The surface this antibody covers is mostly loops, with a little strand and helix at its edges. It belongs to a type II toxin-antitoxin system RelE/ParE family toxin from Prevotellaceae, and it mixes acidic and basic side chains with exposed aromatic rings.

Target sequence: MELRWLPFASEQLRADMQYVVDNFGEITAKKSLRRILDKVNELRKNPDIGIWDKKFSSDGIKVRHLNIGPNMVFYLIDRYEVVVIAVMHCKQSSYVINRAIRYALKNFFES

Starting antibody Fv: VH: EVQLVESGGGLVQPGGSLRLSCAASGFISRSYPMVWVRQAPGKGLEWVAFIRHAESNKYYADTMKGRFTISRDNSKNTLYLQMNSLRAEDTAVYYCTREPLDPSDPSVWGQGTLVTVSS VL: DIQMTQSPSSLSASVGDRVTITCSASSSVSAVYWYQQKPGKSPKPWIYRTSNLYSGVPSRFSGSGSGTDFTLTISSLQPEDFATYYCQHVDKYSYTFGQGTKVEIK

Predicted starting complex, target first:
């Protein structure tokens, strides 16, 4: 399957990696980024490996996520592609995550 | 429960025009890809056109390009197929489908409407 | 344009037989979808992403394949399985069906 990142998700990942650079150095950030990208790339062949988030899902839309260290990577499965919609931290509240997912879904449907 | 009902089929002369409608119940259609699929008598399934969630995301099978136009009115939960310059080979049952975003949910199919193009 | 070719176009089989239907793509695809259609009825979604059965589809059905070659198998044919089966490829630009395989009673 094709793999696509929404701009919102790409920016969240960039910001998270910049935080790791600033606090733990470039070597640690590079390893963390590679781990995230490698795991997300697995979705091309095995899109069903994520956890289905019923609380963020509705109307034929199924939001799923991967846990990769402290990061949650939220994605959708379309018929021909997997779309990464958000990257969140596991300590963020359900309220913050829900708002981010709603924003990401709005952008997805307008693209 | 979601239901799709096609209408607007009938007998039309070659070169004529016809507009098919697909009324949806029990769902919000703006989020779902919608597809027209046809089946000539005794033949297989053939996709005609589809529209994705953005109105500008319209696609057509090569044999229908320039003759058919897909559209939808989300305020009425209705999908349309405008068919122009009709030919005998366009004779078929026309189905509309609602495709889920995630393919682990099944598509929903209407019962079809018959279009007959004959002199 | 990816074309989907099914084989055989039709077959006759008895209740209890093992039935295999093939679907070949003109170039490599990541997955196929299968539909069952009975005369006078709309097609029913049957299998998604090559091997996953929709809810309510009997476990005697299975799907497999990769690249250009895909199969639908019925391990022990039942009276309600006599129908036409279609494979499908979906991409950004098209919803392409195979020509169908009719499974008839012998």
């Amino acid at each position: 399957m094709e793999l696509r990142w929404l701009p919102f998700a790409s920016e969240q990942l960039r910001a998270d990696m910049q935080y790791v650079v600033d606090n733990f150095g470039e070597i640690t950030a590079k390893k963390s980024l590679r781990r995230i990208l490698d795991k997300v790339n697995e979705l091309r062949k095995n899109p069903d490996i994520g956890i289905w988030d019923k609380k963020f899902s509705s109307d034929g839309i199924k939001v799923r996520h991967l846990n990769i260290g402290p990061n949650m990577v939220f994605y959708l499965i379309d018929r021909y592609e997997v779309v990464v919609i958000a990257v969140m931290h596991c300590k963020q509240s359900s309220y913050v995550i829900n708002r981010a997912i709603r924003y990401a879904l709005k952008n997805f449907f307008e693209s | 429960e979601v239901q799709l009902v096609e209408s607007g089929g009938g007998l039309v002369q070659p070169g004529g025009s016809l507009r098919l409608s697909c009324a949806a119940s029990g769902f919000i259609s703006r989020s779902y890809p919608m597809v027209w699929v046809r089946q000539a008598p005794g033949k297989g399934l053939e996709w005609v056109a589809f529209i994705r969630h953005a109105e500008s995301n319209k696609y057509y099978a090569d044999t229908m390009k320039g003759r058919f136009t897909i559209s939808r009115d989300n305020s009425k939960n209705t999908l349309y197929l405008q068919m122009n310059s009709l030919r005998a080979e366009d004779t078929a049952v026309y189905y509309c489908t609602r495709e889920p975003l995630d393919p682990s949910d099944p598509s929903v199919w209407g019962q079809g409407t018959l279009v007959t193009v004959s002199s | 344009d990816i074309q989907m070719t099914q084989s055989p176009s039709s077959l006759s089989a008895s209740v209890g037989d093992r039935v295999t239907i093939t679907c070949s793509a003109s170039s490599s695809v990541s997955a196929v979808y299968w539909y069952q259609q009975k005369p006078g009825k709309s097609p029913k979604p049957w299998i998604y992403r090559t091997s996953n059965l929709y809810s309510g589809v009997p476990s005697r059905f299975s799907g497999s394949g990769s690249g250009t070659d895909f199969t639908l198998t019925i391990s022990s044919l039942q009276p309600e399985d006599f129908a036409t089966y279609y494979c499908q490829h979906v991409d950004k630009y098209s919803y392409t069906f195979g020509q169908g395989t009719k499974v008839e009673i012998k």

Binder residues are marked VH or VL, and all others belong to the target. Numbering runs sequentially along each chain, without an antibody numbering scheme. Every structure and change in binding here is computed, and none has been measured. Each candidate makes one replacement in the template, meaning the best design so far, and is compared with it.

Q: VL K92, in CDR-L3, rests against target Y80. Would VL K92→W hurt the binder's grip?

A: Yes, it is predicted to weaken binding. The tryptophan keeps the Y80 contact and reaches E81, while VH R52 gains a hydrogen bond to Y80. These added contacts don't explain the loss, though removing a positive charge near acidic E81 may play a part.

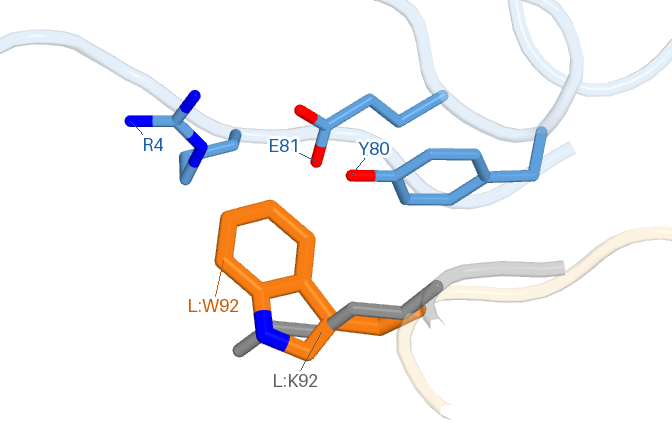
VL K92→W beside target R4, Y80 and E81, with the old side chain in gray, the new one in orange and target residues in blue. Throughout, dashed lines are the polar contacts of just the one model drawn; only those that persist from model to model count as bonds in the text.

Q: VH D102, in CDR-H3, lies against target K62 and forms a salt bridge with R64. How does predicted affinity change with VH D102→L?

A: It falls sharply, and the binder can no longer be placed on the target with confidence. Leucine is roughly the shape of aspartate but has no charge, so the likely cause is the loss of an acidic partner for this basic patch.

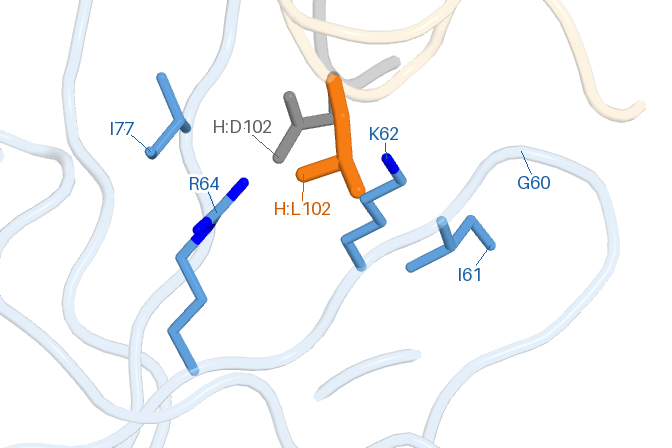
VH D102→L laid onto the template's pose, with target G60, I61, K62, R64 and I77.

Q: VL R49, in CDR-L2, touches target P47 and makes a salt bridge with D48. In which direction does VL R49→K push binding?

A: Far downward, in the prediction. Lysine preserves the salt bridge but loses P47. Charge alone seems insufficient here, and arginine's longer reach and flat tip may supply packing that lysine cannot.

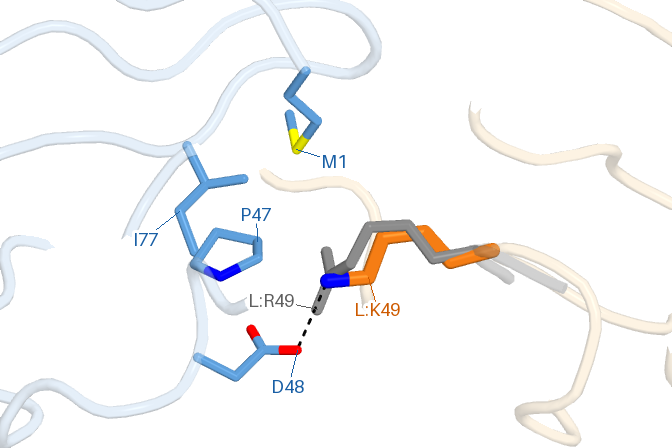
VL R49→K with target M1, P47, D48 and I77.

Q: Would VL R49→S, at that same site against target P47 and D48, loosen the binder's hold?

A: Yes, predicted binding is much weaker, and no reliable bound arrangement emerges. Serine is short and neutral, so it probably gives up both the packing and the salt bridge.

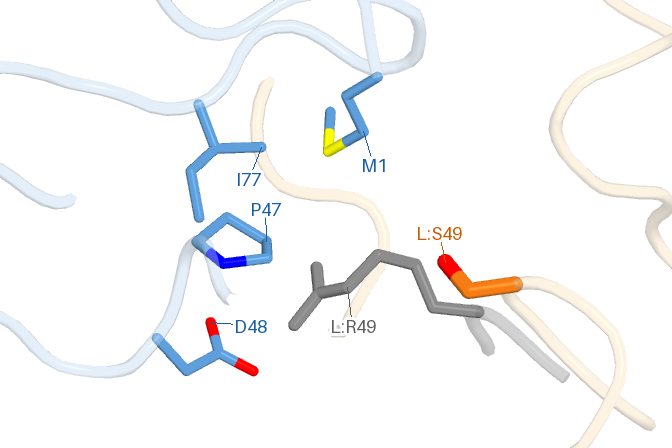
VL R49→S with target M1, P47, D48 and I77.

Q: VL D91, in CDR-L3, only grazes target Y80. What happens to predicted affinity with VL D91→Y?

A: It drops steeply. The tyrosine brushes target E2 instead, and VL Y33 gains a hydrogen bond to the backbone of R79. The contacts don't account for so large a loss, but a bulky ring may be hard for this loop to accommodate.

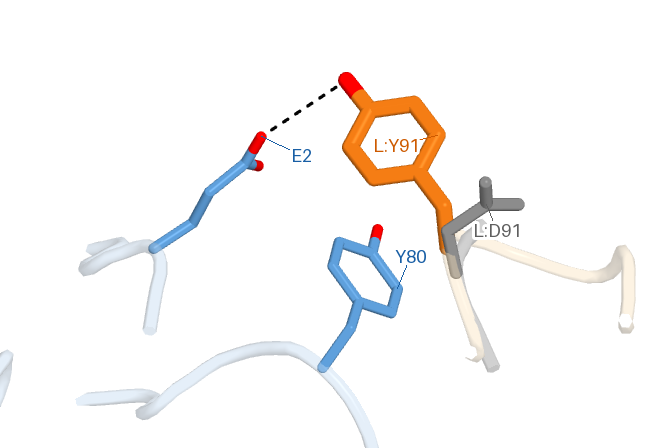
VL D91→Y with target E2 and Y80.

Q: VH P100, in CDR-H3, makes faint contact with target G60. Which way does VH P100→V move binding?

A: Predicted binding stays about where it is, and the template keeps proline. Valine sits more fully against G60, and VL Y33 bonds to the R79 backbone, but VH S31 loses F109 and VH L101 loses I61. The gains and losses may cancel.

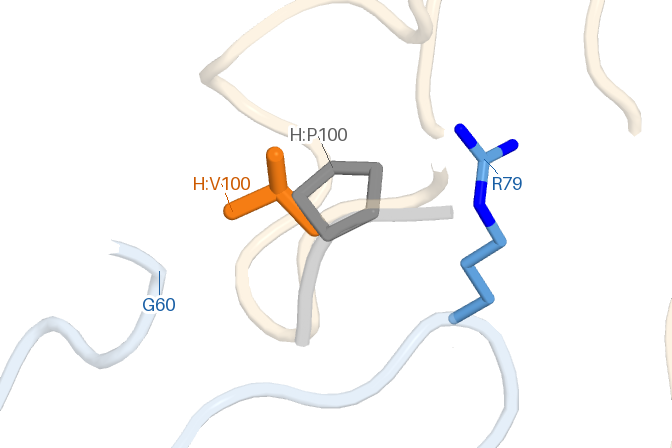
VH P100→V with target G60 and R79.

Q: VL A31, in CDR-L1, has no consistent contact with the target. Would VL A31→P hurt the binder's grip?

A: No, it is predicted to improve it, and this candidate becomes the template. Proline settles against target M1. Elsewhere, VH R30 meets F109, VH L101 trades I61 for D78, and VL Y33 bonds to the R79 backbone. That bond also appears in candidates that bring no gain, so the likelier explanation is the nonpolar contact with M1, perhaps helped by a stiffer loop.

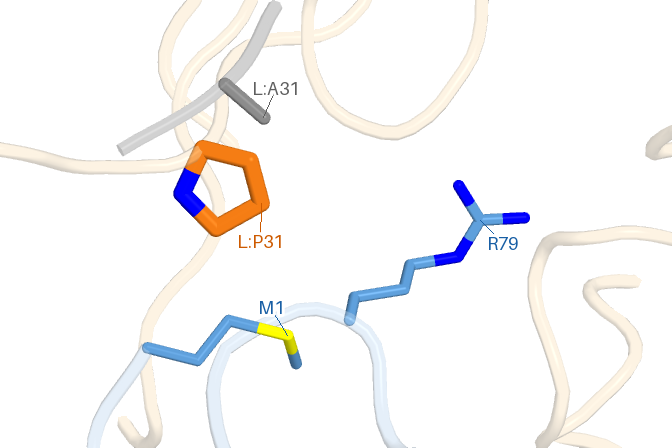
VL A31→P with target M1 and R79.

Q: In the new template, VH R52 of CDR-H2 forms a salt bridge with target D78. How does predicted affinity respond to VH R52→F?

A: It falls. The ring leans on R79, and the salt bridge is gone. VH R30 and VH S31 lose their contacts with F109, and VH S31 also loses I61, while VH L101 gains G60 and F109. An uncharged ring may be a poor neighbor for acidic D78.

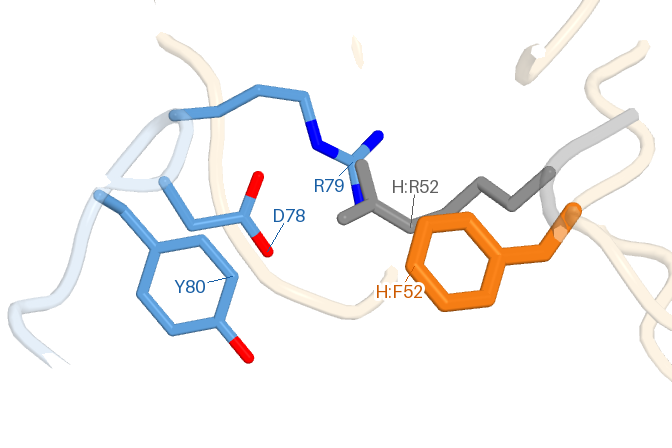
VH R52→F with target D78, R79 and Y80.

Q: In which direction does VH R52→K, replacing the same partner of target D78, push binding?

A: Hardly anywhere, by prediction, so arginine stays. Lysine loses the bridge and sits near the like charge of R79, while VH L101 gains G60, I61 and F109. VH R30 and VH S31 lose the same contacts as with phenylalanine, so neither those nor the bridge explains the difference. Keeping a flexible, positive side chain near D78 may be what counts.

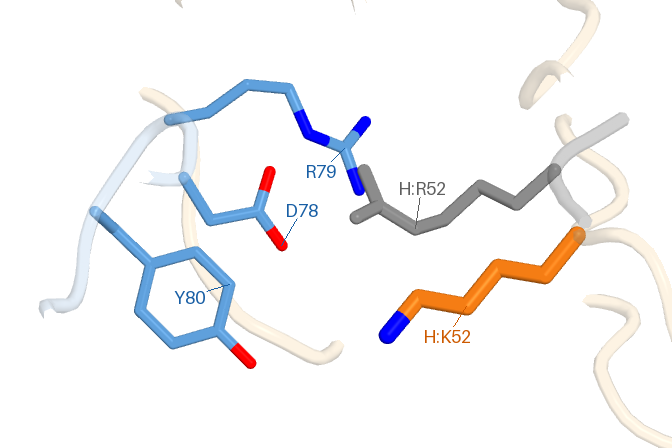
VH R52→K with target D78, R79 and Y80.

Q: VL V90, in CDR-L3, sits against target R79. Would VL V90→L weaken the binder's hold?

A: No, binding is expected to hold roughly steady, and valine stays. Leucine also touches R79. VH N57 gains a hydrogen bond to the S111 backbone and CDR-H3 adds some packing, but VH R30 and VH S31 lose theirs. The larger side chain seems to redistribute contacts without a net benefit.

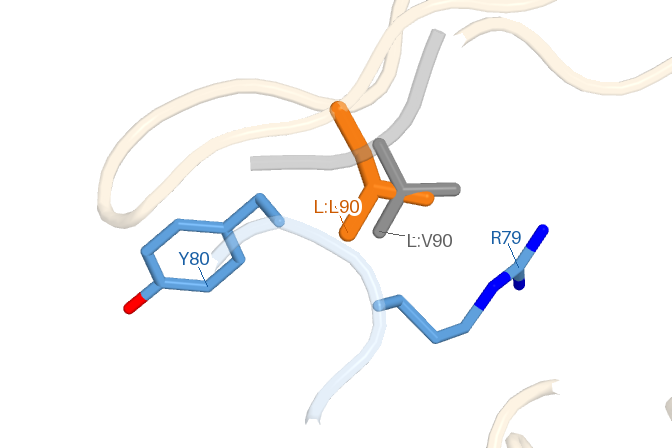
VL V90→L with target R79 and Y80.

Q: VH H53, in CDR-H2, lies against F108 and F109 on a target helix. What does VH H53→F do to predicted affinity?

A: It rises, and the replacement joins VL A31→P in the template. Phenylalanine touches the same residues, so the gain probably comes from better matched chemistry. A fully nonpolar ring suits this aromatic patch, and it is easier to remove from water than histidine with its polar nitrogens.

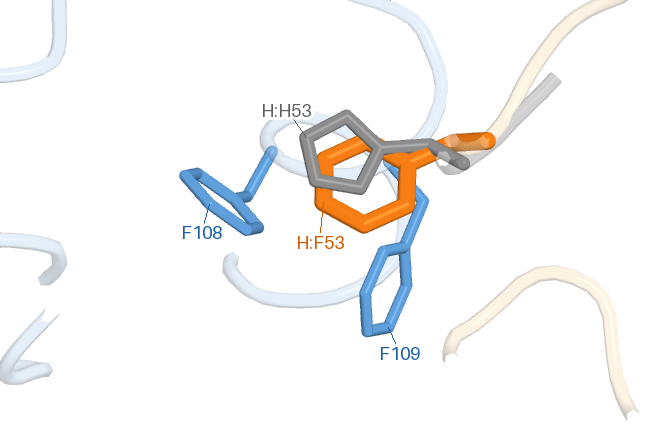
VH H53→F with target F108 and F109.

Q: VL K92 still rests on target Y80. Which way does VL K92→P move binding?

A: Downward, in the prediction. Proline keeps the Y80 contact, and VH P103 gains one with D78. As with tryptophan, touching Y80 is not enough. Both replacements remove lysine's charge and flexibility, either of which could matter.

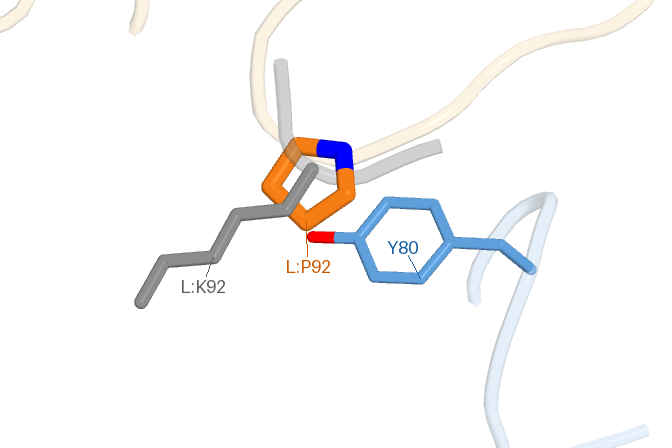
VL K92→P with target Y80.

Q: VL D91 remains in light contact with target Y80. Would VL D91→T hurt the binder's grip?

A: No, modelled binding is about the same, and the template is unchanged. Threonine grazes Y80 too, and VH E99 gains packing against R79. Set beside the tyrosine result, this suggests that small size matters more here than negative charge.

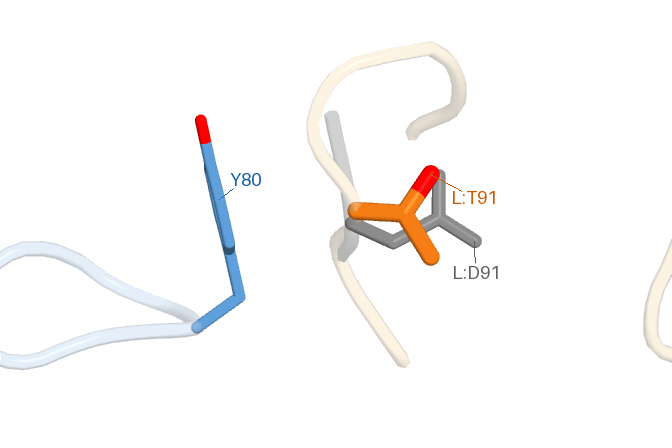
VL D91→T with target Y80.

Q: VH S56, in CDR-H2, makes no lasting contact with the target. How does predicted affinity change with VH S56→N?

A: It holds about steady, and serine stays. Asparagine finds no regular partner either, so this is probably a harmless exchange of small polar side chains outside the contact surface.

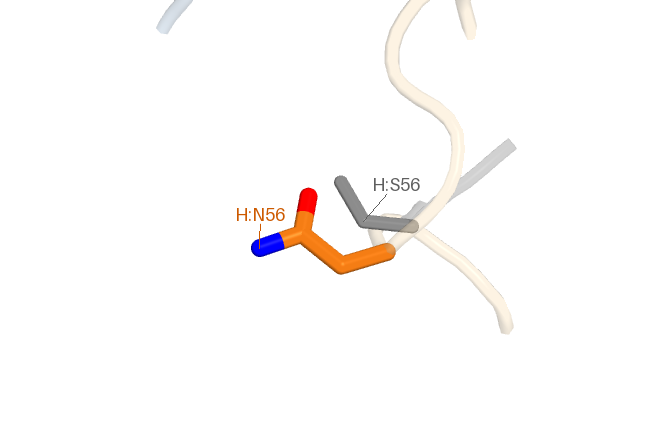
VH S56→N, with no target residue close enough to be drawn.

Q: VL Y95, in CDR-L3, just brushes target R79. In which direction does VL Y95→W push binding?

A: Computed binding goes down. Tryptophan makes no stable target contact, and VH D102 loses a backbone-to-backbone hydrogen bond with G60. The larger ring may disturb the way CDR-H3 sits on the target.

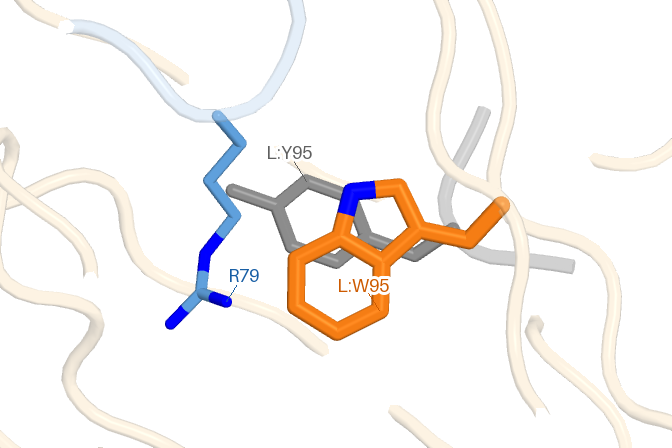
VL Y95→W with target R79.

Q: VH F27, in CDR-H1, lies against target D59. Would VH F27→M loosen the binder's hold?

A: No, predicted binding barely changes, and phenylalanine stays. Methionine has no persistent contact with the target, which suggests that the ring's contact with D59 contributes little.

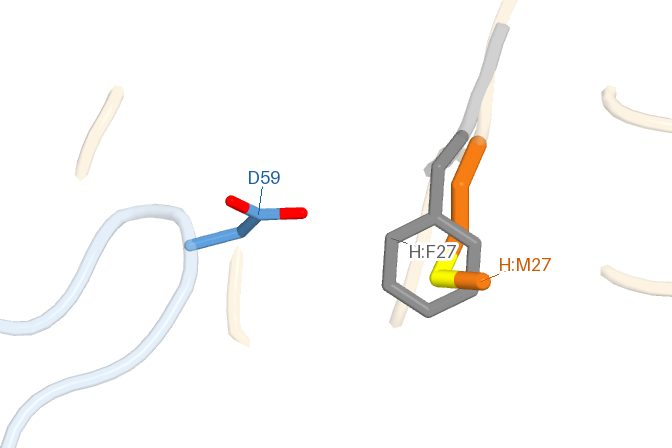
VH F27→M with target D59.

The best design overall carries VL A31→P/VH H53→F. It is predicted to bind far better than the starting antibody, and its interface is modelled with confidence.

Final sequence: VH: EVQLVESGGGLVQPGGSLRLSCAASGFISRSYPMVWVRQAPGKGLEWVAFIRFAESNKYYADTMKGRFTISRDNSKNTLYLQMNSLRAEDTAVYYCTREPLDPSDPSVWGQGTLVTVSS VL: DIQMTQSPSSLSASVGDRVTITCSASSSVSPVYWYQQKPGKSPKPWIYRTSNLYSGVPSRFSGSGSGTDFTLTISSLQPEDFATYYCQHVDKYSYTFGQGTKVEIK

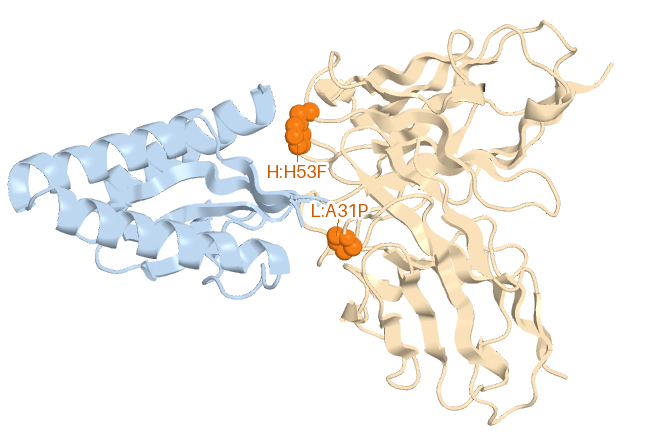
The whole final complex, with the target in pale blue, the binder in pale orange and the side chains of VL A31→P/VH H53→F as orange spheres.

So what does this target want from a binder? The predictions favor an acidic CDR-H3 facing its basic residues: VH D102 pairs with R64, VH D105 with K62, and VH E99 with R79. Of these, only VH D102 is tested, and leucine there is very costly. The same loop grips the G60 backbone, while VH S31 and VH Y32 hydrogen-bond to the backbone at D59 and G60.

Around that center, the predictions favor arginine specifically at VL 49, where it both pairs with D48 and lies against P47. VH 52 accepts arginine or lysine, and VL 92 does better with lysine than with tryptophan or proline. The predicted gains come from matching nonpolar surfaces, with proline at VL 31 against M1 and phenylalanine at VH 53 against F108 and F109.

The predictions argue against removing the charge at VH 102, VH 52, VL 49 or VL 92, and against putting larger aromatic side chains at VL 91, VL 92 or VL 95. Among these candidates, a new aromatic ring improves predicted binding only where it faces the target's pair of phenylalanines.